Student: The target is prefoldin subunit beta from a Candidatus Pacearchaeota archaeon: MDAASRQKIQDLQVLEQNLQNLLIQRQNLQADLNETTNALEEVNKTSDTIYKMVGSIMIVVDKKITLDELEEKKKLIELHSNSIAKQESLIESRAKELQQELKELLENKSTSSSK

The starting nanobody, numbered sequentially, is: QVQLVESGGGLVQAGGSLRLSCAVSGRTFGLLSPGWFRQAPGKEREFVATIFRMLGVTLYADSVKGRFTISRDTAKNMVFLQMNSLKIEDTALYYCAVSSKGLDDSEVPSEGDTYWGQGTQVTVSS

Here is the predicted structure of the unmutated complex.
């Protein structure tokens, strides 16, 4: 395998690692979204006293303020998730290009090496 | 720890087919890129095929392109090598491997980054 093909394989390995890191971030954001969505549903249902955990202590909080904070948190999580999805799409597109280039190098190797 | 157990080797006539299987144990299978290597008598171990963990890129040695297909079943922690149109020169001990750095034919990975099976023999007769 020549140096050009080896470089493209190495570039693909870097993209693979970047994609793995983004997948971890997306999984964390999905967990946060699920938690935030569940909290929104529970706070909306109750007329009882609402508590928020701060460290190991529970604090009484206002329902309206809590709903507004949870809605804003949900929006920020969704924006971050969209940003991650865009980054993943760009990496996948770049990887597809590198795969095609690698395929062409390997197919042309025996015919173009005389030049 | 990661353990790899190959199966599916045997004796086959030239032009025939075999399917090798590799069962990978341990939590790290999802973090590692799998591949196949082989070693014929009197020769150095050589790369056969790999598939990238996330991107699904497949790489094959020139000698096996179009005849061999690597695949994986993530739910079962299995790696496969479908070998078609077998030739006498495919006779070798076939090793399953997994690596954190990925695999290719430019390097034999160091033991510290790669886990190896014990191998399964493939013998192709005329």
């Amino acid at each position: 395998m020549d140096a050009a093909s080896r470089q493209k394989i190495q570039d693909l390995q870097v993209l693979e690692q970047n994609l793995q890191n983004l997948l971890i971030q997306r999984q964390n954001l999905q967990a946060d979204l699920n938690e935030t969505t569940n909290a929104l549903e529970e706070v909306n249902k109750t007329s009882d006293t609402i508590y928020k955990m701060v460290g190991s202590i529970m604090i009484v909080v206002d329902k309206k303020i809590t709903l507004d904070e949870l809605e804003e948190k949900k929006k920020l999580i969704e924006l971050h998730s969209n940003s991650i999805a865009k980054q993943e799409s760009l990496i996948e597109s770049r990887a597809k290009e590198l795969q095609q280039e690698l395929k062409e190098l390997l197919e042309n190797k025996s015919t173009s090496s005389s030049k | 720890q990661v353990q790899l157990v190959e199966s599916g080797g045997g004796l086959v006539q030239a032009g025939g087919s075999l399917r090798l299987s590799c069962a990978v144990s341990g939590r790290t299978f999802g973090l590692l890129s799998p591949g196949w290597f082989r070693q014929a008598p009197g020769k150095e171990r050589e790369f056969v095929a790999t598939i990238f963990r996330m991107l699904g890129v497949t790489l094959y040695a020139d000698s096996v392109k179009g005849r061999f297909t690597i695949s994986r079943d993530t739910a079962k922690n299995m790696v496969f090598l479908q070998m078609n149109s077998l030739k006498i020169e495919d006779t070798a001990l076939y090793y399953c491997a997994v690596s954190s750095k990925g695999l290719d034919d430019s390097e034999v990975p160091s033991e510290g980054d790669t886990y190896w099976g014990q191998g399964t023999q493939v013998t192709v007769s005329s």

All structures and outcomes here are predicted, and none is measured.

The first mutant combines F52K, R53S and M54W in CDR2. Phe52 rests on target Leu12, Gln13 and Glu16. Arg53 and Met54 hydrogen-bond to target Glu16 through their backbones, while Arg53 also bonds to Gln20 and Met54 touches Leu19 and Leu23. Does this do anything to binding?

Tutor: Yes, it weakens predicted binding, and no reliable pose emerges. Charge at 52 or bulk at 54 may suit those leucines poorly, but the mutations cannot be separated. The starting design remains our reference, the best so far.

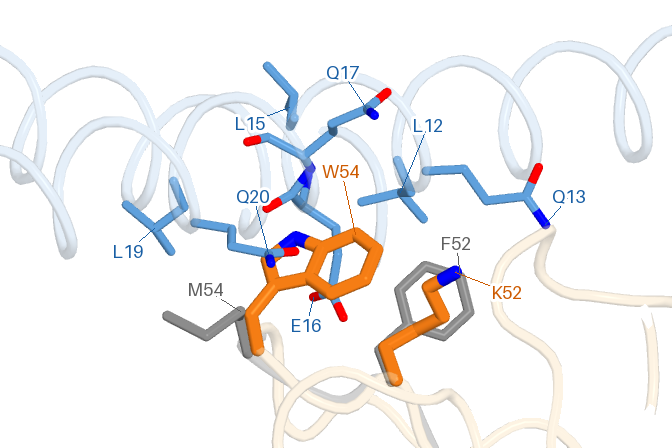
M54W and F52K are overlaid on the earlier pose near target Leu12, Glu16 and Leu19, with old side chains gray, new ones orange and target residues blue. Each close-up shows one of several predicted models, with close polar atoms joined by dashes; a bond that most other predictions lack is treated as absent in the text.

Student: Gly102 in CDR3 only grazes target Gln13. Is complex formation favoured or disfavoured by G102P?

Tutor: Favoured, by prediction. Proline packs against target Glu16 and Gln17, and binder Ser33 replaces Arg53 in bonding to Gln20. The ring probably adds contact surface and stiffens the loop. This becomes the reference.

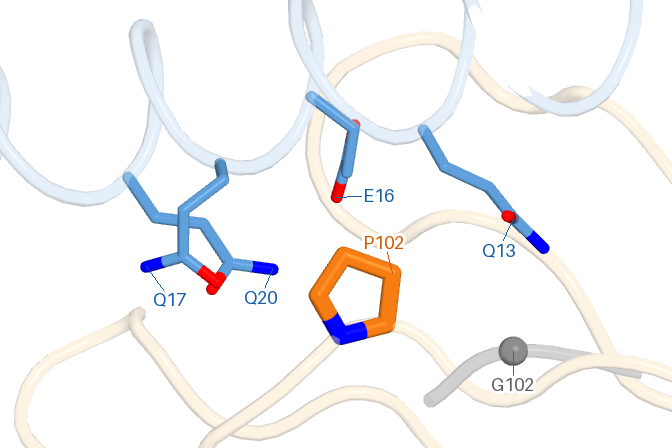
G102P is shown with target Gln13, Glu16 and Gln17.

Student: Next come F52L and M54N, where Phe52 covers target Leu12, Gln13 and Glu16, and Met54 lies along Glu16, Leu19, Gln20 and Leu23. Does this mutant at least match the reference?

Tutor: No, it is predicted to fall short. Asn54 adds a hydrogen bond to target Glu16, but neither new residue keeps all its predecessor's contacts. A polar amide may be a poor partner for the target's leucines.

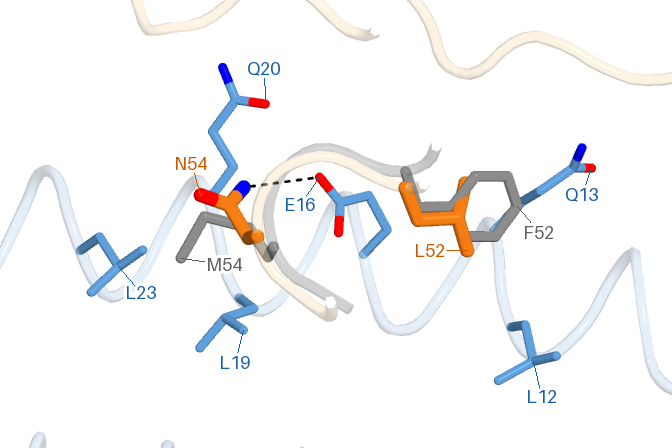
M54N and F52L are shown with target Leu12, Glu16, Leu19 and Leu23.

Student: Do F29S, L31I and M54I impair binding? In CDR1, Phe29 brushes target Gln27 and Leu31 brushes Ile24, while Met54 still lies against Glu16 and Leu19.

Tutor: Yes, predicted binding is badly impaired, with no dependable pose. Losing Phe29 might unsettle CDR1, or isoleucine's branch near the backbone might fit poorly at 54.

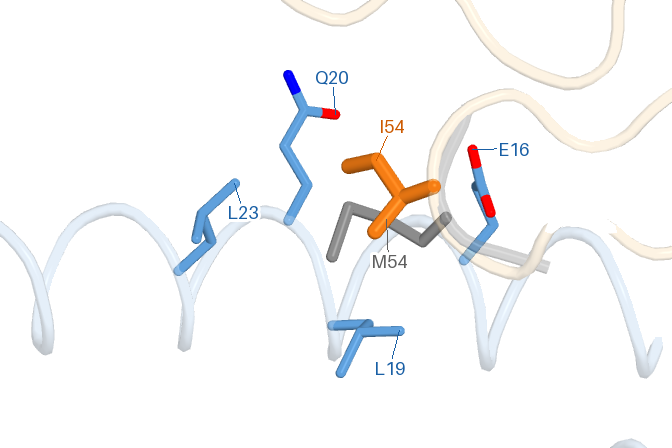
M54I is shown with target Glu16, Leu19, Gln20 and Leu23.

Student: Gly30 makes slight contact with target Leu23. What is the likely effect of G30D?

Tutor: Likely no real change in modelled binding. Aspartate only skims target Leu23 and Gln27, apparently too peripheral to matter, so the reference stays.

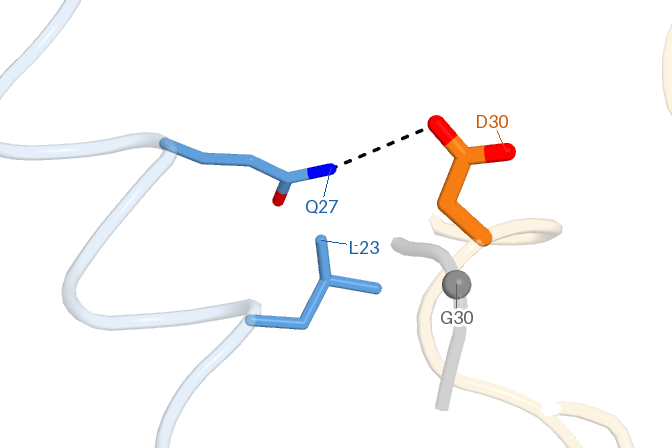
G30D is shown with target Leu23 and Gln27.

Student: Consider L31I, R53W and M54L. Leu31 grazes target Ile24, Arg53's backbone bonds to Glu16, and Met54 spans Glu16 to Leu23. Is this a better binder than the reference?

Tutor: Yes, it is predicted to be better, and all three carry forward. The pose shifts, bringing Ile31 near target Gln20 and Pro102 onto Gln13. Trp53 and Leu54 keep the backbone bonds to target Glu16, and Leu54 packs on Leu19 and Gln20. Leucine plausibly preserves the greasy contact with less flexibility, though no single mutation can take the credit.

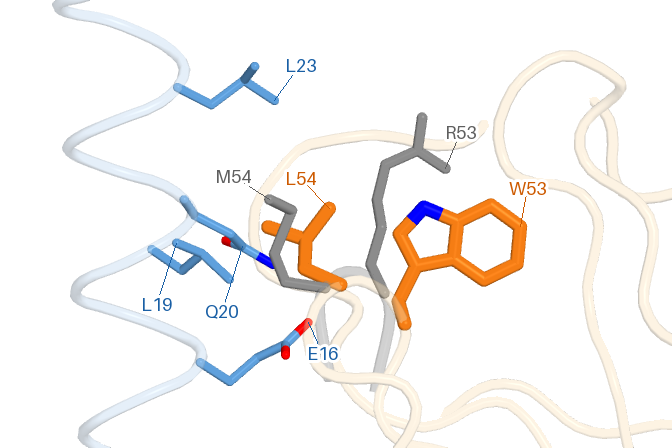
M54L and R53W are shown with target Glu16, Leu19 and Gln20.

Student: Asp104 now forms a salt bridge with target Arg6. Does D104Y do anything to binding?

Tutor: Not really, it is predicted to be neutral. Tyrosine lies against target Met1 and Ile9, which may just repay the lost salt bridge. The reference keeps Asp104.

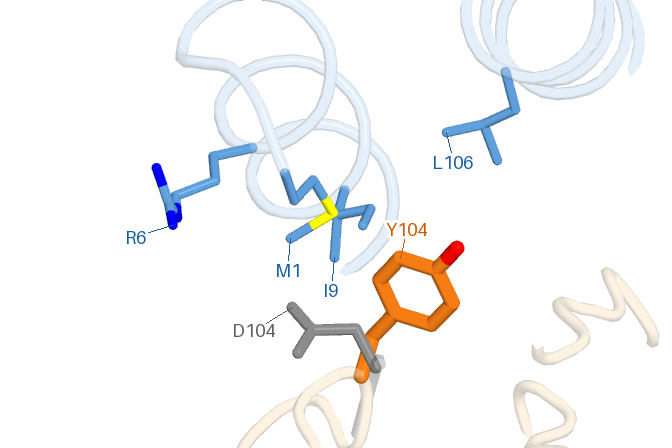
D104Y is shown with target Met1, Arg6 and Ile9.

Student: Do I31V and L55A favour or disfavour the complex? Ile31 skims target Gln20, while Leu55 nestles among Leu12, Leu15, Glu16, Leu19 and Ala95.

Tutor: They disfavour it in the predictions. Val31 packs on target Gln20, but Ala55 retains only the backbone bond to Glu16. Emptying that largely hydrophobic site is the likelier cause.

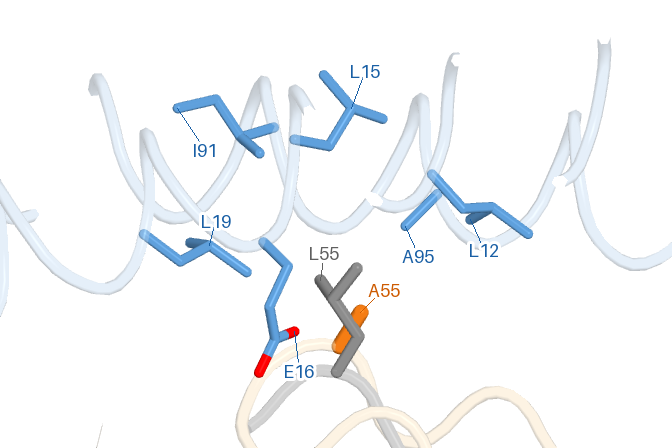
L55A is shown with target Leu12, Leu15, Leu19 and Ala95.

Student: Trp53 bonds to target Glu16 through its backbone, and Lys101 brushes Gln13. Does a mutant with W53F and K101I reach the reference's standard?

Tutor: Yes, it matches it in predicted binding, without replacing it. The contacts are unchanged, suggesting that neither side chain contributes much directly.

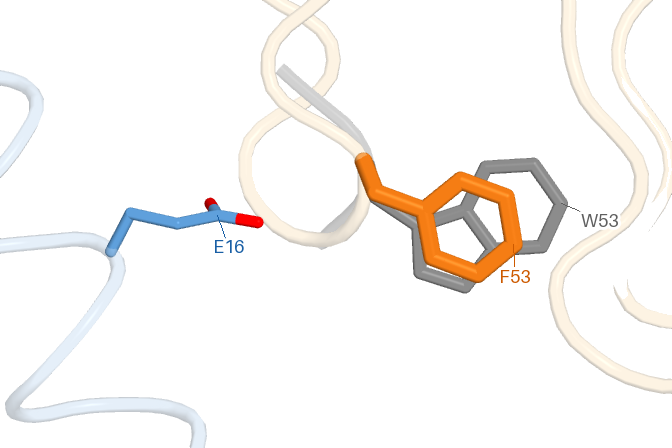
W53F is shown with target Glu16.

Student: Phe52 still rests on target Leu12, Gln13 and Glu16. Does F52L alone impair binding?

Tutor: No, modelled binding is left intact. Leucine reaches the same residues, and binder Asp105 gains a salt bridge to target Arg6. An aromatic ring seems unnecessary, which casts suspicion on M54N in the earlier pairing, although the reference differed then. Phe52 stays.

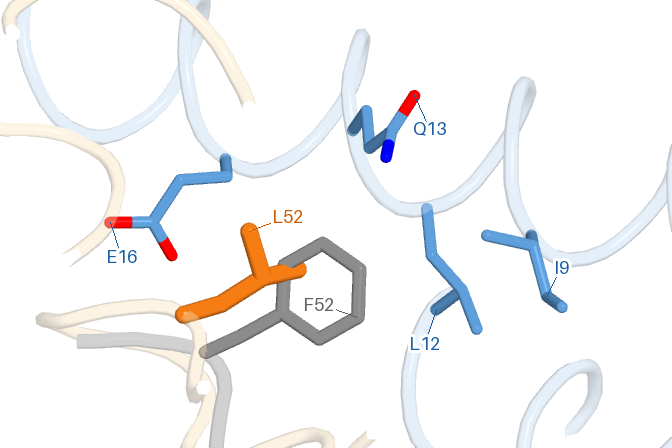
F52L is shown with target Leu12, Gln13 and Glu16.

Student: What should I expect from G30I with L32S? Gly30 lightly touches target Gln20, and Leu32 grazes Glu16 and Gln20.

Tutor: Probably no real change in predicted binding. Ile30 packs on target Gln20, while Ser32 and the backbone of binder Ser100 bond to Gln13. These bonds may merely replace ones to water. Neither mutation is kept.

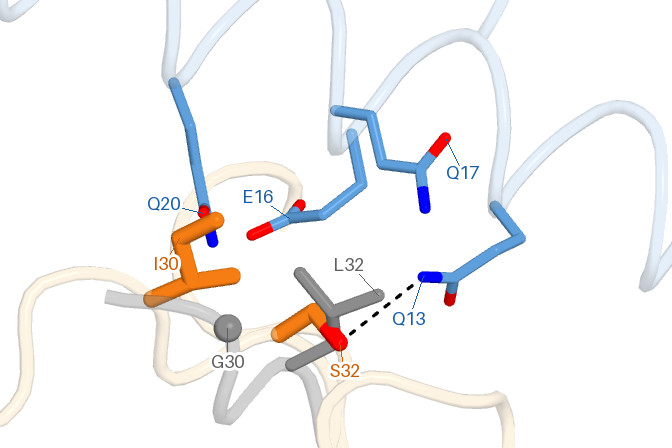
L32S and G30I are shown with target Gln13, Glu16 and Gln20.

Student: Now L32V joins D104Y, with Leu32 skimming target Glu16 and Gln20 and Asp104 paired with Arg6. Does this beat the reference?

Tutor: Yes, it is the better predicted binder and becomes the reference. Val32 packs on target Gln13 and Glu16, and Tyr104 on Met1 and Ile9, although Phe52 leaves Gln13 and Trp53 loses its bond to Glu16. Since D104Y alone is neutral, compact valine probably supplies the gain, perhaps with tyrosine's help.

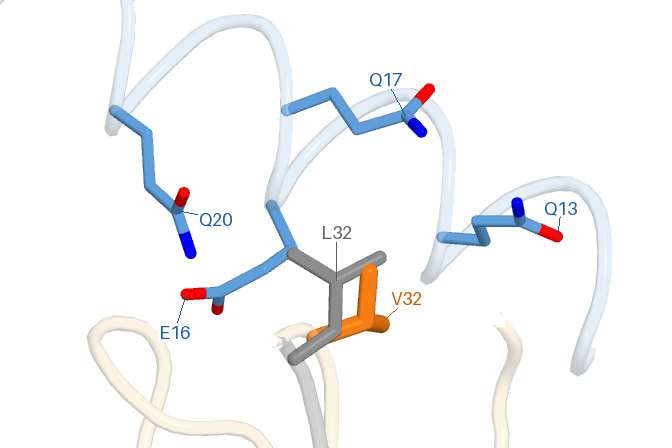
L32V is shown with target Gln13, Glu16, Gln17 and Gln20.

Student: Do F52L, S100N and P102V change binding at all? Phe52 contacts target Leu12 and Glu16, Ser100 brushes Gln13 and Gln17, and Pro102 sits on Ile9 and Gln13.

Tutor: Not really, by prediction. Val102 keeps proline's contacts and adds a backbone bond to target Gln13, Asn100 stays marginal, and Leu52 loosens. Gains and losses may cancel, and the reference stands.

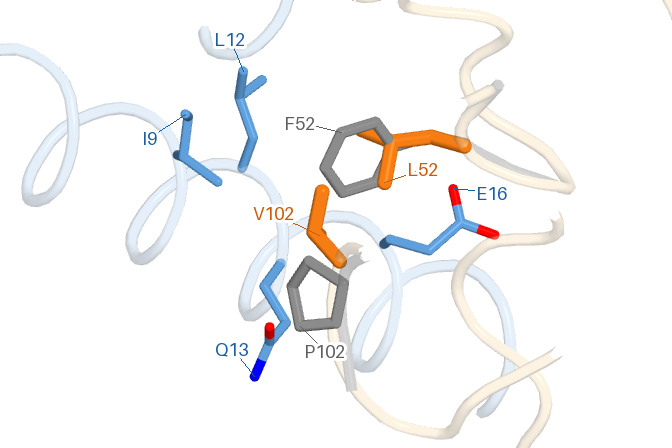
P102V and F52L are shown with target Ile9, Leu12, Gln13 and Glu16.

Student: Take G30E, L55E and V57P. Gly30's backbone bonds to target Gln20, Leu55 fills the site around Leu15 and Leu19, and Val57 touches Leu12 and Gln99. Is the complex favoured or disfavoured?

Tutor: Strongly disfavoured in the predictions, with no trustworthy pose. Glu55 would put a charge among the target's leucines and beside its Glu16, and proline could distort CDR2. Their shares of the loss are unknown.

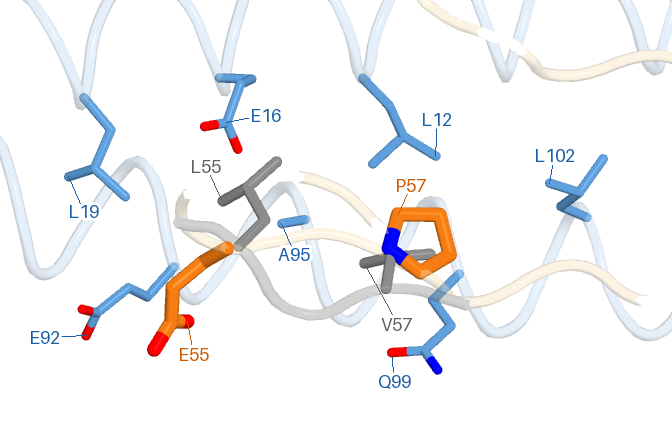
L55E and V57P are overlaid on the earlier pose near target Leu12, Glu16, Leu19 and Gln99.

Student: With V57A, L59D and S100T, is the mutant at least as good as the reference? Val57 meets target Leu12 and Gln99, Leu59 packs on Ile9 and Leu102, and Ser100 grazes Gln13 and Gln17.

Tutor: No, it is predicted to fall far short. Ala57 loses target Leu12, Asp59 gives up Ile9 and Leu102 and merely brushes Leu106, and Thr100 stays peripheral. Lost hydrophobic packing probably outweighs a new salt bridge from binder Asp105 to target Arg6.

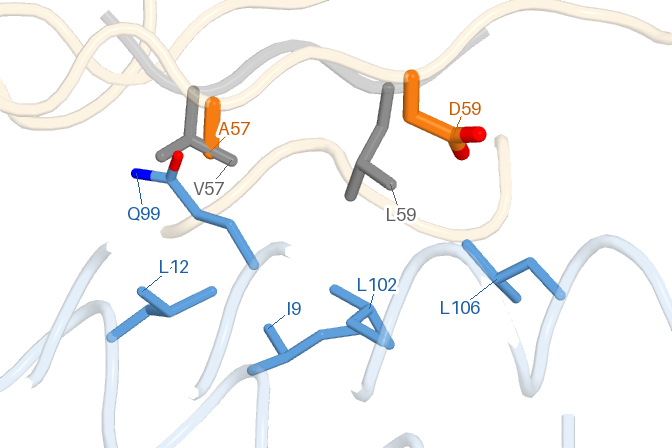
V57A and L59D are shown with target Ile9, Leu12, Gln99 and Leu102.

Student: Which design is best overall?

Tutor: The one carrying L31I, L32V, R53W, M54L, G102P and D104Y, predicted to bind far better than the start, with a confidently modelled interface: QVQLVESGGGLVQAGGSLRLSCAVSGRTFGIVSPGWFRQAPGKEREFVATIFWLLGVTLYADSVKGRFTISRDTAKNMVFLQMNSLKIEDTALYYCAVSSKPLYDSEVPSEGDTYWGQGTQVTVSS

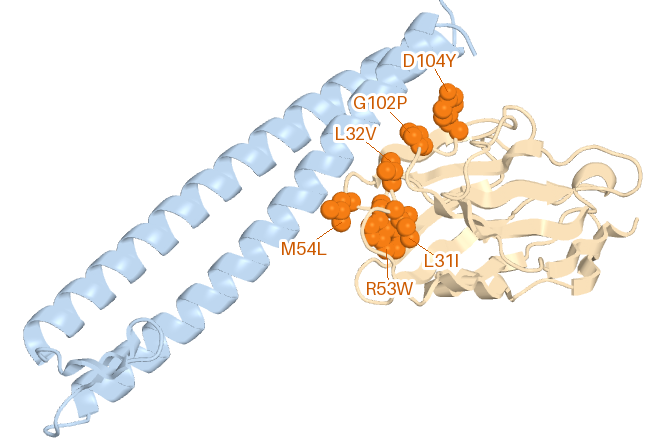
The final complex has the target in pale blue, the binder in pale orange and side chains differing from the start as orange spheres.

Student: So what does this target want from a binder?

Tutor: The predictions favour nonpolar side chains along its helices. In CDR2, Leu54 and Leu55 cover the area around target Leu15 and Leu19 while their backbones bond to Glu16. Val57 and phenylalanine or leucine at 52 meet target Leu12, and Leu59 covers Ile9 and Leu102.

Around that core, they favour compact valine at binder position 32 and proline, or possibly valine, at 102, both against target Gln13. The backbone at 30 and 31 bonds to target Gln20, and Tyr104 packs on Met1 and Ile9, though aspartate does as well there in an earlier reference.

They argue against shrinking or charging binder positions 55, 57 and 59, against lysine at 52, and against tryptophan, asparagine or isoleucine at 54, with the caution that all of these appear only in combinations. Extra polar bonds do not seem to make up for lost hydrophobic packing.